Sequence changes in an antibody Fv modelled against a TNase-like domain-containing protein

The target is a TNase-like domain-containing protein from a candidate division Zixibacteria bacterium.

Target sequence: MEKTFENVALVLDAQTFVADTDYGVIRLDKVMRPEHYNLDDGKLKRKLCKLIEGRKVEVNTIDTDRIGRRIAHVTVDGMSVNEIMRREIIRLYGCDNQKVIDN

Starting Fv, numbered sequentially along each chain: VH: DVKLQESGGGLVQPGGSLKLSCAASGFTISDYNMSWVRQTPEKRLEWVAYISYLRGNAYYPDTVKGRFTISRDNAKNTLYLQMNSLKEDTAMYYCARGPYESGRSGVMEVWGAGTTVTVSS VL: DIQMTQSPSSLSASLGGKVTITCKASQDIHKLLAWYQHKPGKGPRLLIHYSNKLQPGIPSRFSGSGSGRDYSFSISNLEPEDIATYYCLQYYDDLTFGGGTKLEIK

Folding the sequences together gives this model.
Amino acid sequence: MEKTFENVALVLDAQTFVADTDYGVIRLDKVMRPEHYNLDDGKLKRKLCKLIEGRKVEVNTIDTDRIGRRIAHVTVDGMSVNEIMRREIIRLYGCDNQKVIDN
Amino acid sequence: DVKLQESGGGLVQPGGSLKLSCAASGFTISDYNMSWVRQTPEKRLEWVAYISYLRGNAYYPDTVKGRFTISRDNAKNTLYLQMNSLKEDTAMYYCARGPYESGRSGVMEVWGAGTTVTVSS
Amino acid sequence: DIQMTQSPSSLSASLGGKVTITCKASQDIHKLLAWYQHKPGKGPRLLIHYSNKLQPGIPSRFSGSGSGRDYSFSISNLEPEDIATYYCLQYYDDLTFGGGTKLEIK
């Protein structure tokens, strides 16, 4: 794993942002892709914006994906951004999962 | 000078195999994301394989998954593409270097001149 | 899958002139778009990344612009060495190249 400190230039979606160093793209590890569920993507994006946009974050890169985006654990002010976003997604989808008819 | 040189292309029958090589000079191959991209006879460009600098994980589009294997030999500073069960794979194959570690993801900055693979009976 | 529609497929222009090539994505790609030059017998050459950021050593007569789904690439003061095929690449989600634009100088 490789640790860097990045200023966040732009949040793209609920799991993805651009660093301002060289406009590199960083993806949050273990955060579910919003398009698979088509639920409230704007709300999740706004949540991530409030957490990191315009801030310096600690980026702990663990791999790259199939198009070379860094996959990372990201912290701000000692808080795991990944965990916060996972909890928000679980909160939204956990309520929706109760619509699955029991057998 | 930073250079990539592909080799190993040629004529192959359907169902056959080929192994392409890409010799790198002027940089250490394991410091970079590396890719194989092909240009079809219709002049379309398609990504076909990627290997990450950090963990050496390999990725493929569905069109070649299970048939193609990307690998590298760090001692020889060489990237490989093993191609099996060849079918609609006729193309010019390029190796390409991605950004250094935390660079511009998805952007291929250095390319070789390519090697031709022709699949025909 | 993000589809990239590049136009025109070919064009001819005079030396010293200006040309513009467009790429349209099937969805917002947030400026994560690159432009490549491809000449016979050589590998593609990266010209522009992040919609409008020139690579080091690329002349300023090459330019890019756009956001959202709609992107443009221009070459001003055309020179004979600009004869090539040009491709856009979106790298927001997977990698999708445009179909290419063959540029000829008349």

All structures and binding outcomes here come from computation on predicted interfaces, not from measurement.

The predicted binding call for VH S52N+E101R is a gain. In CDR-H2, S52 only grazes target T64, whereas N52 rests against it and hydrogen bonds to both T64 and D63. In CDR-H3, E101 lies near the like-charged target E2, which R101 contacts instead. Added hydrogen bonds and relief of repulsion may both contribute. This candidate becomes the parent sequence.

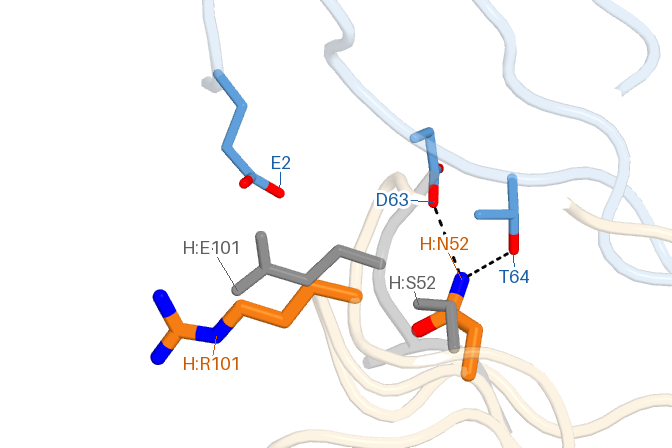
VH S52N+E101R beside target E2, D63 and T64, with old side chains gray, new ones orange and target residues blue. In every panel, a dashed line is a polar contact in that particular model; the text follows the consensus of the predictions, so the two can differ.

When VH N52D + VL Y50R is introduced into the parent sequence, predicted binding declines sharply. VH D52 keeps the hydrogen bond to target T64 but loses the one to D63. In CDR-L2, VL R50 trades aromatic packing against target V18 and Y23 for a salt bridge to D20. Either loss could be responsible, and neither change is kept.

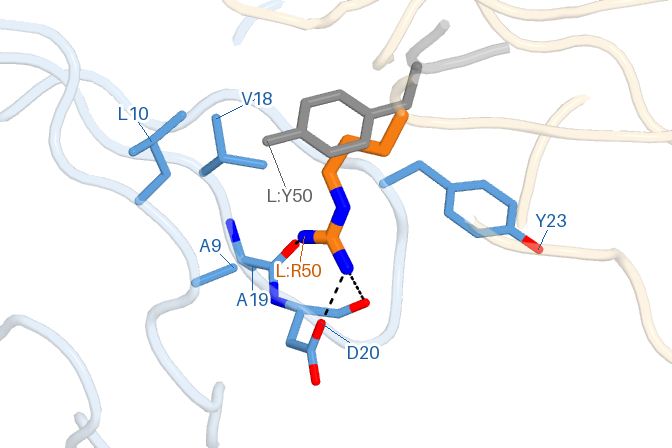
VL Y50R with target V18, D20 and Y23.

With VL L32N+K53I, the binder is predicted to hold the target far less firmly. In the parent sequence, L32 of CDR-L1 lies against target V25, while K53 of CDR-L2 contacts and hydrogen bonds to target Y23. The candidate cannot be placed reliably on the target, so no new contacts are available to explain the result. It is discarded.

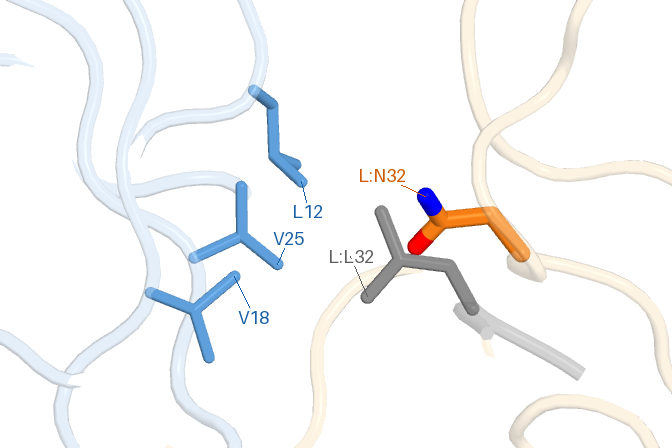
VL L32N with target L12, V18 and V25.

The computed call for VH S105D + VL Y92L is a loss. In CDR-H3, D105 presses against target G24, V25, G68 and R69, which serine only brushes, and hydrogen bonds to the V25 backbone. In CDR-L3, L92 preserves a backbone hydrogen bond to target R69, but the VH Y60 backbone loses its bond to target R66. The cost of partly burying a carboxylate may outweigh the closer fit, although the two changes are not separated. The parent sequence stands.

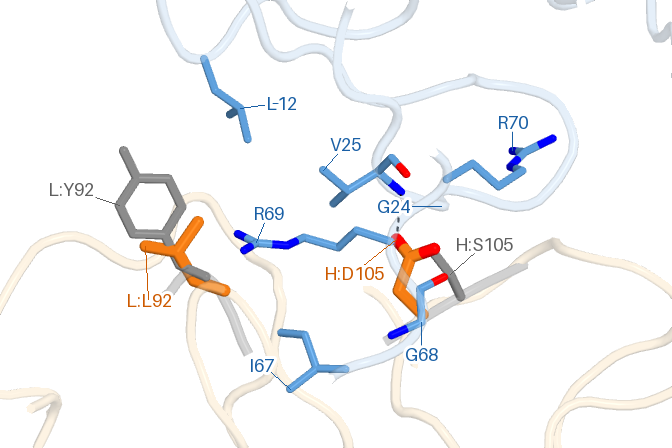
VH S105D + VL Y92L with target G24, V25, G68 and R69.

When VH Y53K + VL H30W enters the parent sequence, modelled binding declines. VH Y53 in CDR-H2 hydrogen bonds to target E2, whereas lysine scarcely reaches it despite the complementary charge. In CDR-L1, tryptophan contacts target L12 as histidine does. Elsewhere, VH R101 gains a salt bridge to target E6 but approaches the like-charged R70, and VH L54 and Y60 each lose a contact. The cause is not isolated, and both changes are dropped.

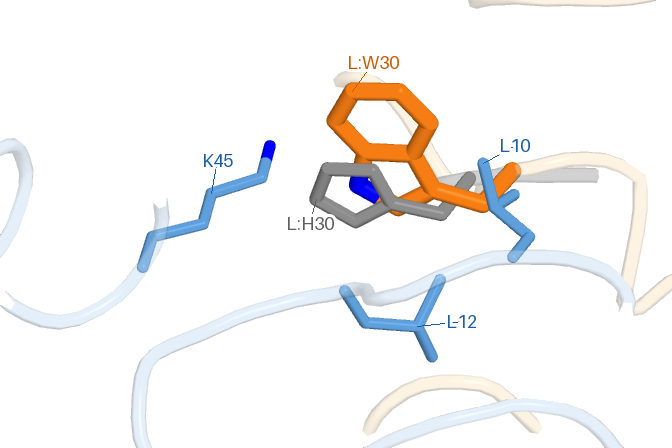
VL H30W with target L10, L12 and K45.

With VH Y59N + VL L32V, the expected hold on the target is much weaker. VH Y59 in CDR-H2 spans target D65 and R66, but asparagine reaches only R66. VL V32 makes only glancing contact with target L12 and V25, in place of leucine's packing against V25. VH R55 also loses its hydrogen bond to the target I62 backbone. Both shorter side chains plausibly leave gaps, and neither is adopted.

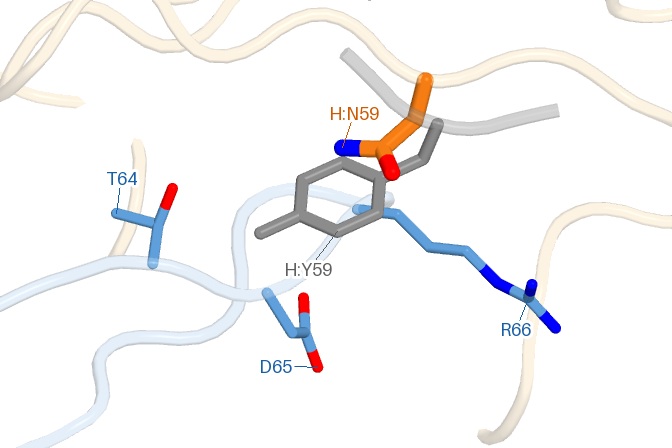
VH Y59N with target T64, D65 and R66.

The predicted call for VH R55T + VL K53L is a loss. VH R55 in CDR-H2 both hydrogen bonds to the target I62 backbone and forms a salt bridge with D63. Threonine contacts and hydrogen bonds to D63, but lacks the charge and reach of arginine. VL L53 stays against target Y23 without lysine's hydrogen bond. Polar contacts thus diminish at both sites, and the parent sequence is retained.

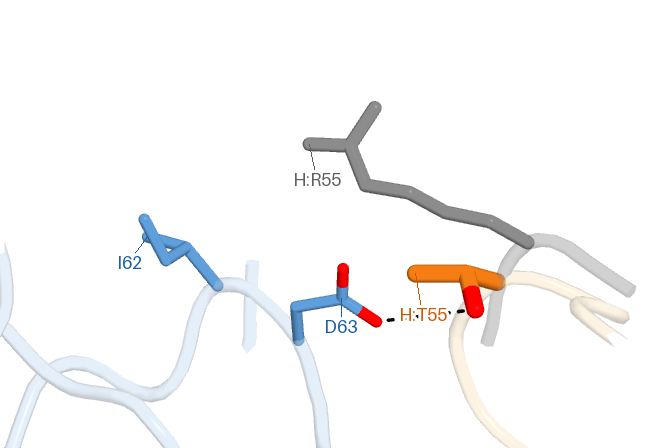
VH R55T with target I62 and D63.

When VL K53Y is introduced alone, predicted binding declines. Lysine lies against target Y23 and hydrogen bonds to it, while tyrosine finds no lasting contact with the target. This suggests that contact with Y23 is useful and that a rigid ring is poorly placed to supply it from here. The change is not kept.

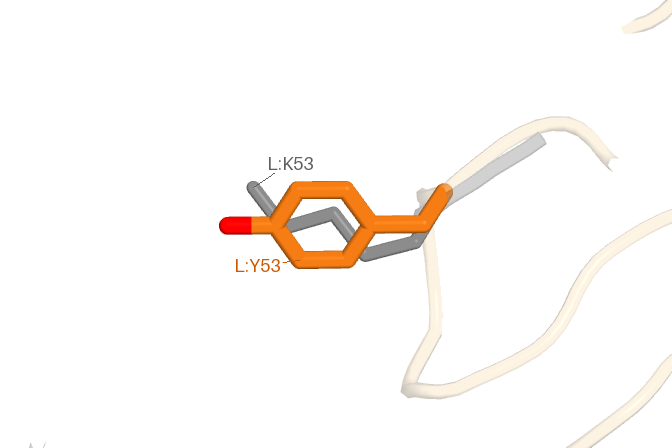
VL K53Y, with the old binder laid onto the new pose and no target residue near enough to draw.

With VH Y50F, the binder is predicted to hold the target more firmly. Both rings at this CDR-H2 position sit against target R66, I67 and G68, so the contacts do not explain the gain. One possibility is that the tyrosine hydroxyl costs more to remove from water than it recovers at the interface. VH F50 joins the parent sequence.

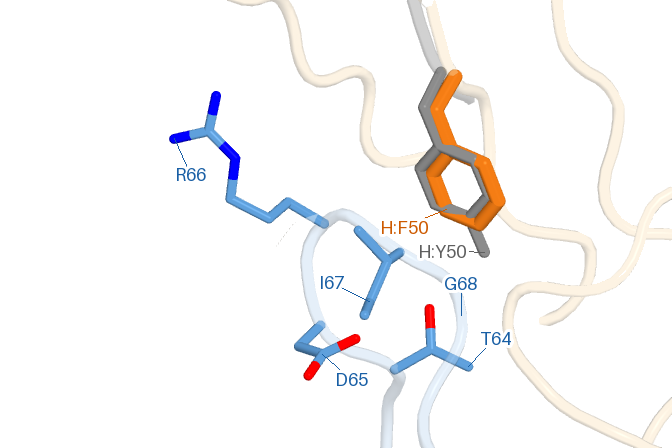
VH Y50F with the target segment from T64 to G68.

The computed call for VH R104E + VL Y50D is a large loss. In CDR-H3, R104 contacts target D22 and hydrogen bonds to it through its own backbone, whereas E104 lies against target V25 and R69. VL D50 keeps no stable target contact, giving up V18 and Y23, and VL K53 also loses its packing against Y23. New packing from VH P99 and V107 against target Y23, and from VH S105 against target I67, does not appear to compensate. Acids may be ill suited to this hydrophobic patch and its acidic border, though their separate effects are unknown. Neither change is kept.

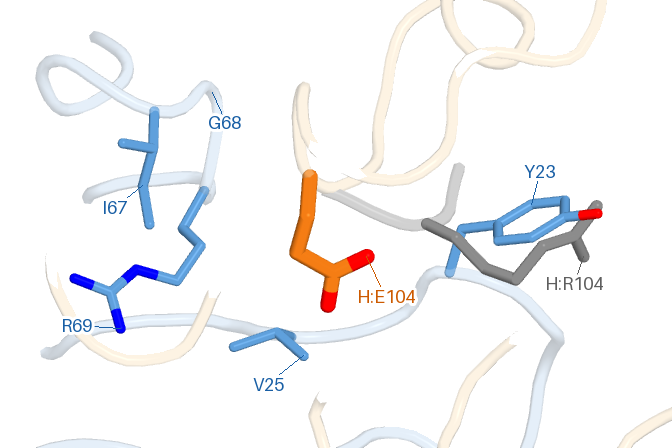
VH R104E with target Y23, V25 and R69, with the old binder laid onto the new pose.

When VH N52D is introduced alone into the parent sequence, modelled binding declines. Aspartate retains the packing and hydrogen bond with target T64, but puts a negative charge beside target D63, where asparagine donates a hydrogen bond. VH S102 gains a hydrogen bond to target D22, while contacts from VH W47 and Y60 to target R66 disappear, as does VH R55 packing against D63. Repulsion is the likely cause and may partly account for the earlier result with VL Y50R. VH N52 stays.

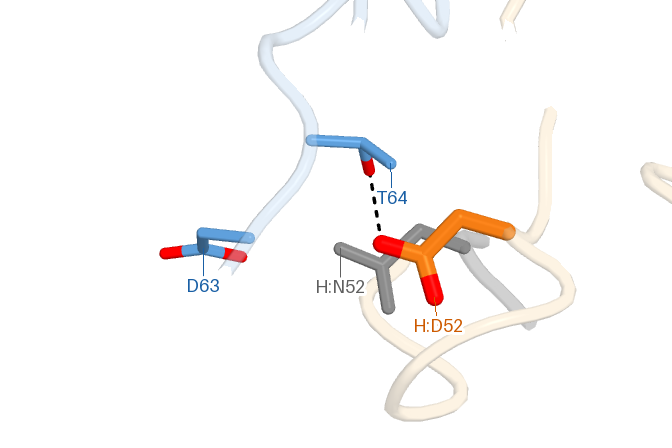
VH N52D with target D63 and T64.

With VL K53L alone, the binder is expected to hold the target about as firmly. Leucine keeps the packing against target Y23 and gives up the hydrogen bond, which therefore seems dispensable. By inference, VH R55T is the likelier source of the loss when the two are combined. The parent sequence keeps VL K53.

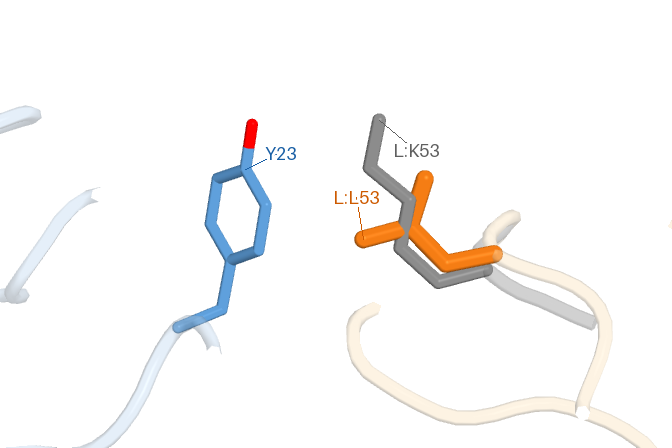
VL K53L with target Y23.

The predicted call for VH Y59H is essentially no change. Histidine remains against target R66 but no longer covers D65, and VH R55 loses its packing against target D63. A ring beside R66 may be sufficient here, with the D65 contact adding little. VH Y59 is retained.

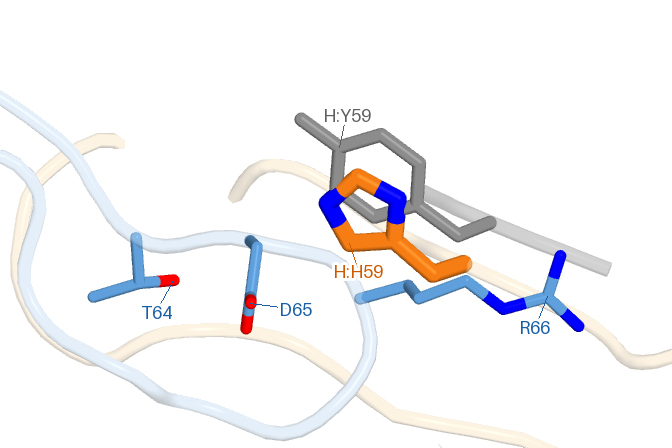
VH Y59H with target T64, D65 and R66.

When VH L54K+R104Y enters the parent sequence, predicted binding improves. In CDR-H2, L54 simply rests on target T61 and D63. VH K54 lies along target I62 and D63, hydrogen bonds to the T61 backbone and forms a salt bridge with target E2, which suits this acidic surface. VH Y104 stays against target D22 without the backbone hydrogen bond. VH N52, VH S105 and VL H49 gain hydrogen bonds to the target backbone, while VH F50 loses contact with target I67. The benefit cannot be assigned to either change alone, and both are carried forward.

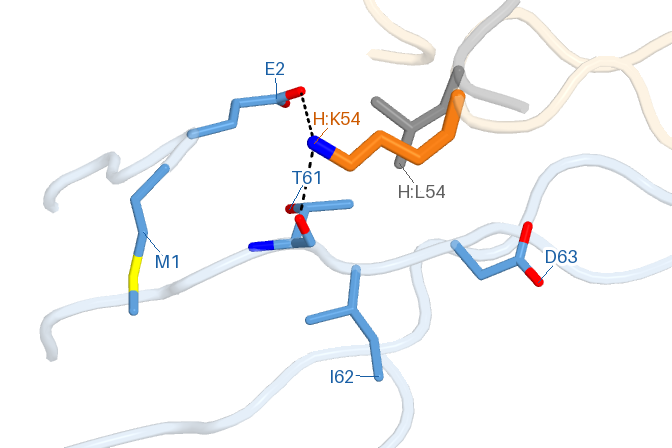
VH L54K with target E2, T61, I62 and D63.

With VH F50Y+R101E, which restores two starting residues, the modelled hold is far weaker. VH Y50 adds contact with target I67 and a hydrogen bond to the G68 backbone, but VH E101 again faces the like-charged target E2. VH K54 and R55 lose their hydrogen bonds to the target backbone. Renewed repulsion and the earlier preference for phenylalanine could both contribute. The parent sequence stands.

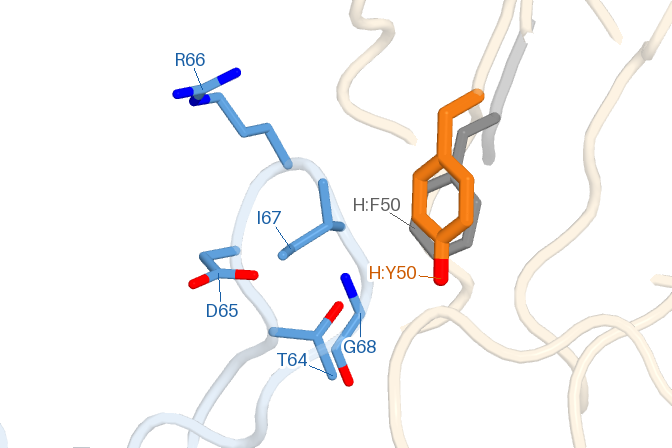
VH F50Y with the target segment from T64 to G68.

The computed call for VH F50N is a loss. Asparagine hydrogen bonds to the target R66 backbone but gives up the ring's packing against R66 and G68. VH N33 and S102 gain contacts, while VH W47, R55 and N57 lose some. Since both asparagine and tyrosine fare worse than phenylalanine, the site appears to prefer a wholly nonpolar ring. VH F50 remains.

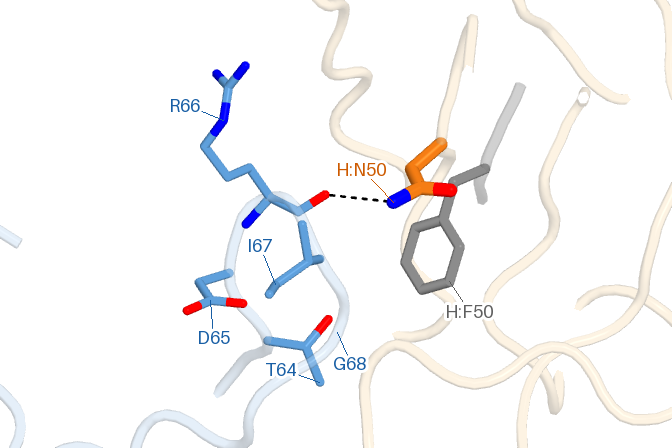
VH F50N with the target segment from T64 to G68.

When VH N52E+G103R is introduced, predicted binding declines sharply. VH E52 has no persistent target contact, forfeiting the hydrogen bonds to D63 and T64. In CDR-H3, G103 skims target D22, G24 and R70, whereas R103 hydrogen bonds to the target V11 backbone and pairs with target E53 near the like-charged K45. These contacts belong to a different pose, suggesting that the added acid, the added bulk or both disrupt the original fit. The candidate is discarded.

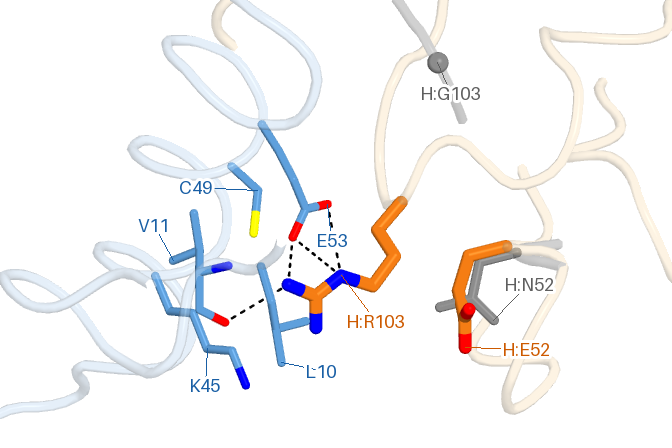
VH N52E+G103R with target V11, K45 and E53, with the old binder laid onto the new pose.

The best design carries VH Y50F+S52N+L54K+E101R+R104Y with VL unchanged, and its predicted binding is far better than that of the starting Fv.

Final sequence: VH: DVKLQESGGGLVQPGGSLKLSCAASGFTISDYNMSWVRQTPEKRLEWVAFINYKRGNAYYPDTVKGRFTISRDNAKNTLYLQMNSLKEDTAMYYCARGPYRSGYSGVMEVWGAGTTVTVSS VL: DIQMTQSPSSLSASLGGKVTITCKASQDIHKLLAWYQHKPGKGPRLLIHYSNKLQPGIPSRFSGSGSGRDYSFSISNLEPEDIATYYCLQYYDDLTFGGGTKLEIK

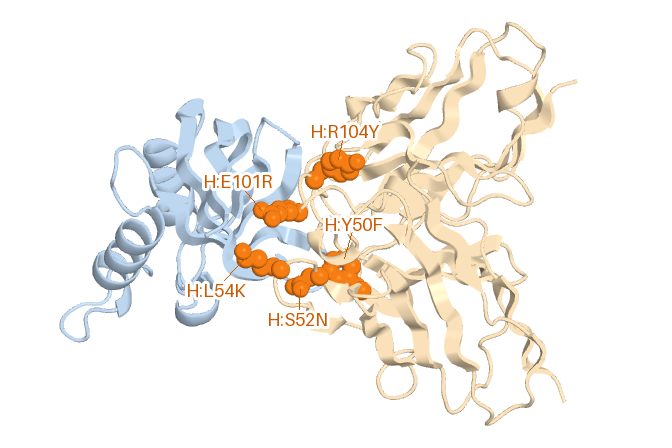
The final complex, with the target pale blue, the binder pale orange and side chains that differ from the start as orange spheres.

The predictions favor a binder that meets target E2 and the T61 to T64 strand with hydrogen bond donors and positive charge, supplied by VH N52, Y53, K54, R55, N57 and R101. Around target R66 to G68, they favor a nonpolar ring at VH 50 and accept tyrosine or histidine at VH 59, alongside a salt bridge from VL D94 and packing from VL L95. Target V18, Y23 and V25 appear best covered by VL Y50 and L32, with lysine or leucine at VL 53, while VH Y104 lies against target D22. Several of these preferences rest on paired changes.

The predictions disfavor acids at VH 52, polar groups at VH 50 and tyrosine at VL 53. Less certainly, they also disfavor acids at VH 101, 104 and 105, either charge at VL 50, and shorter side chains at VH 55 or VL 32. A new hydrogen bond or salt bridge is no assurance of better predicted binding when existing packing is given up for it.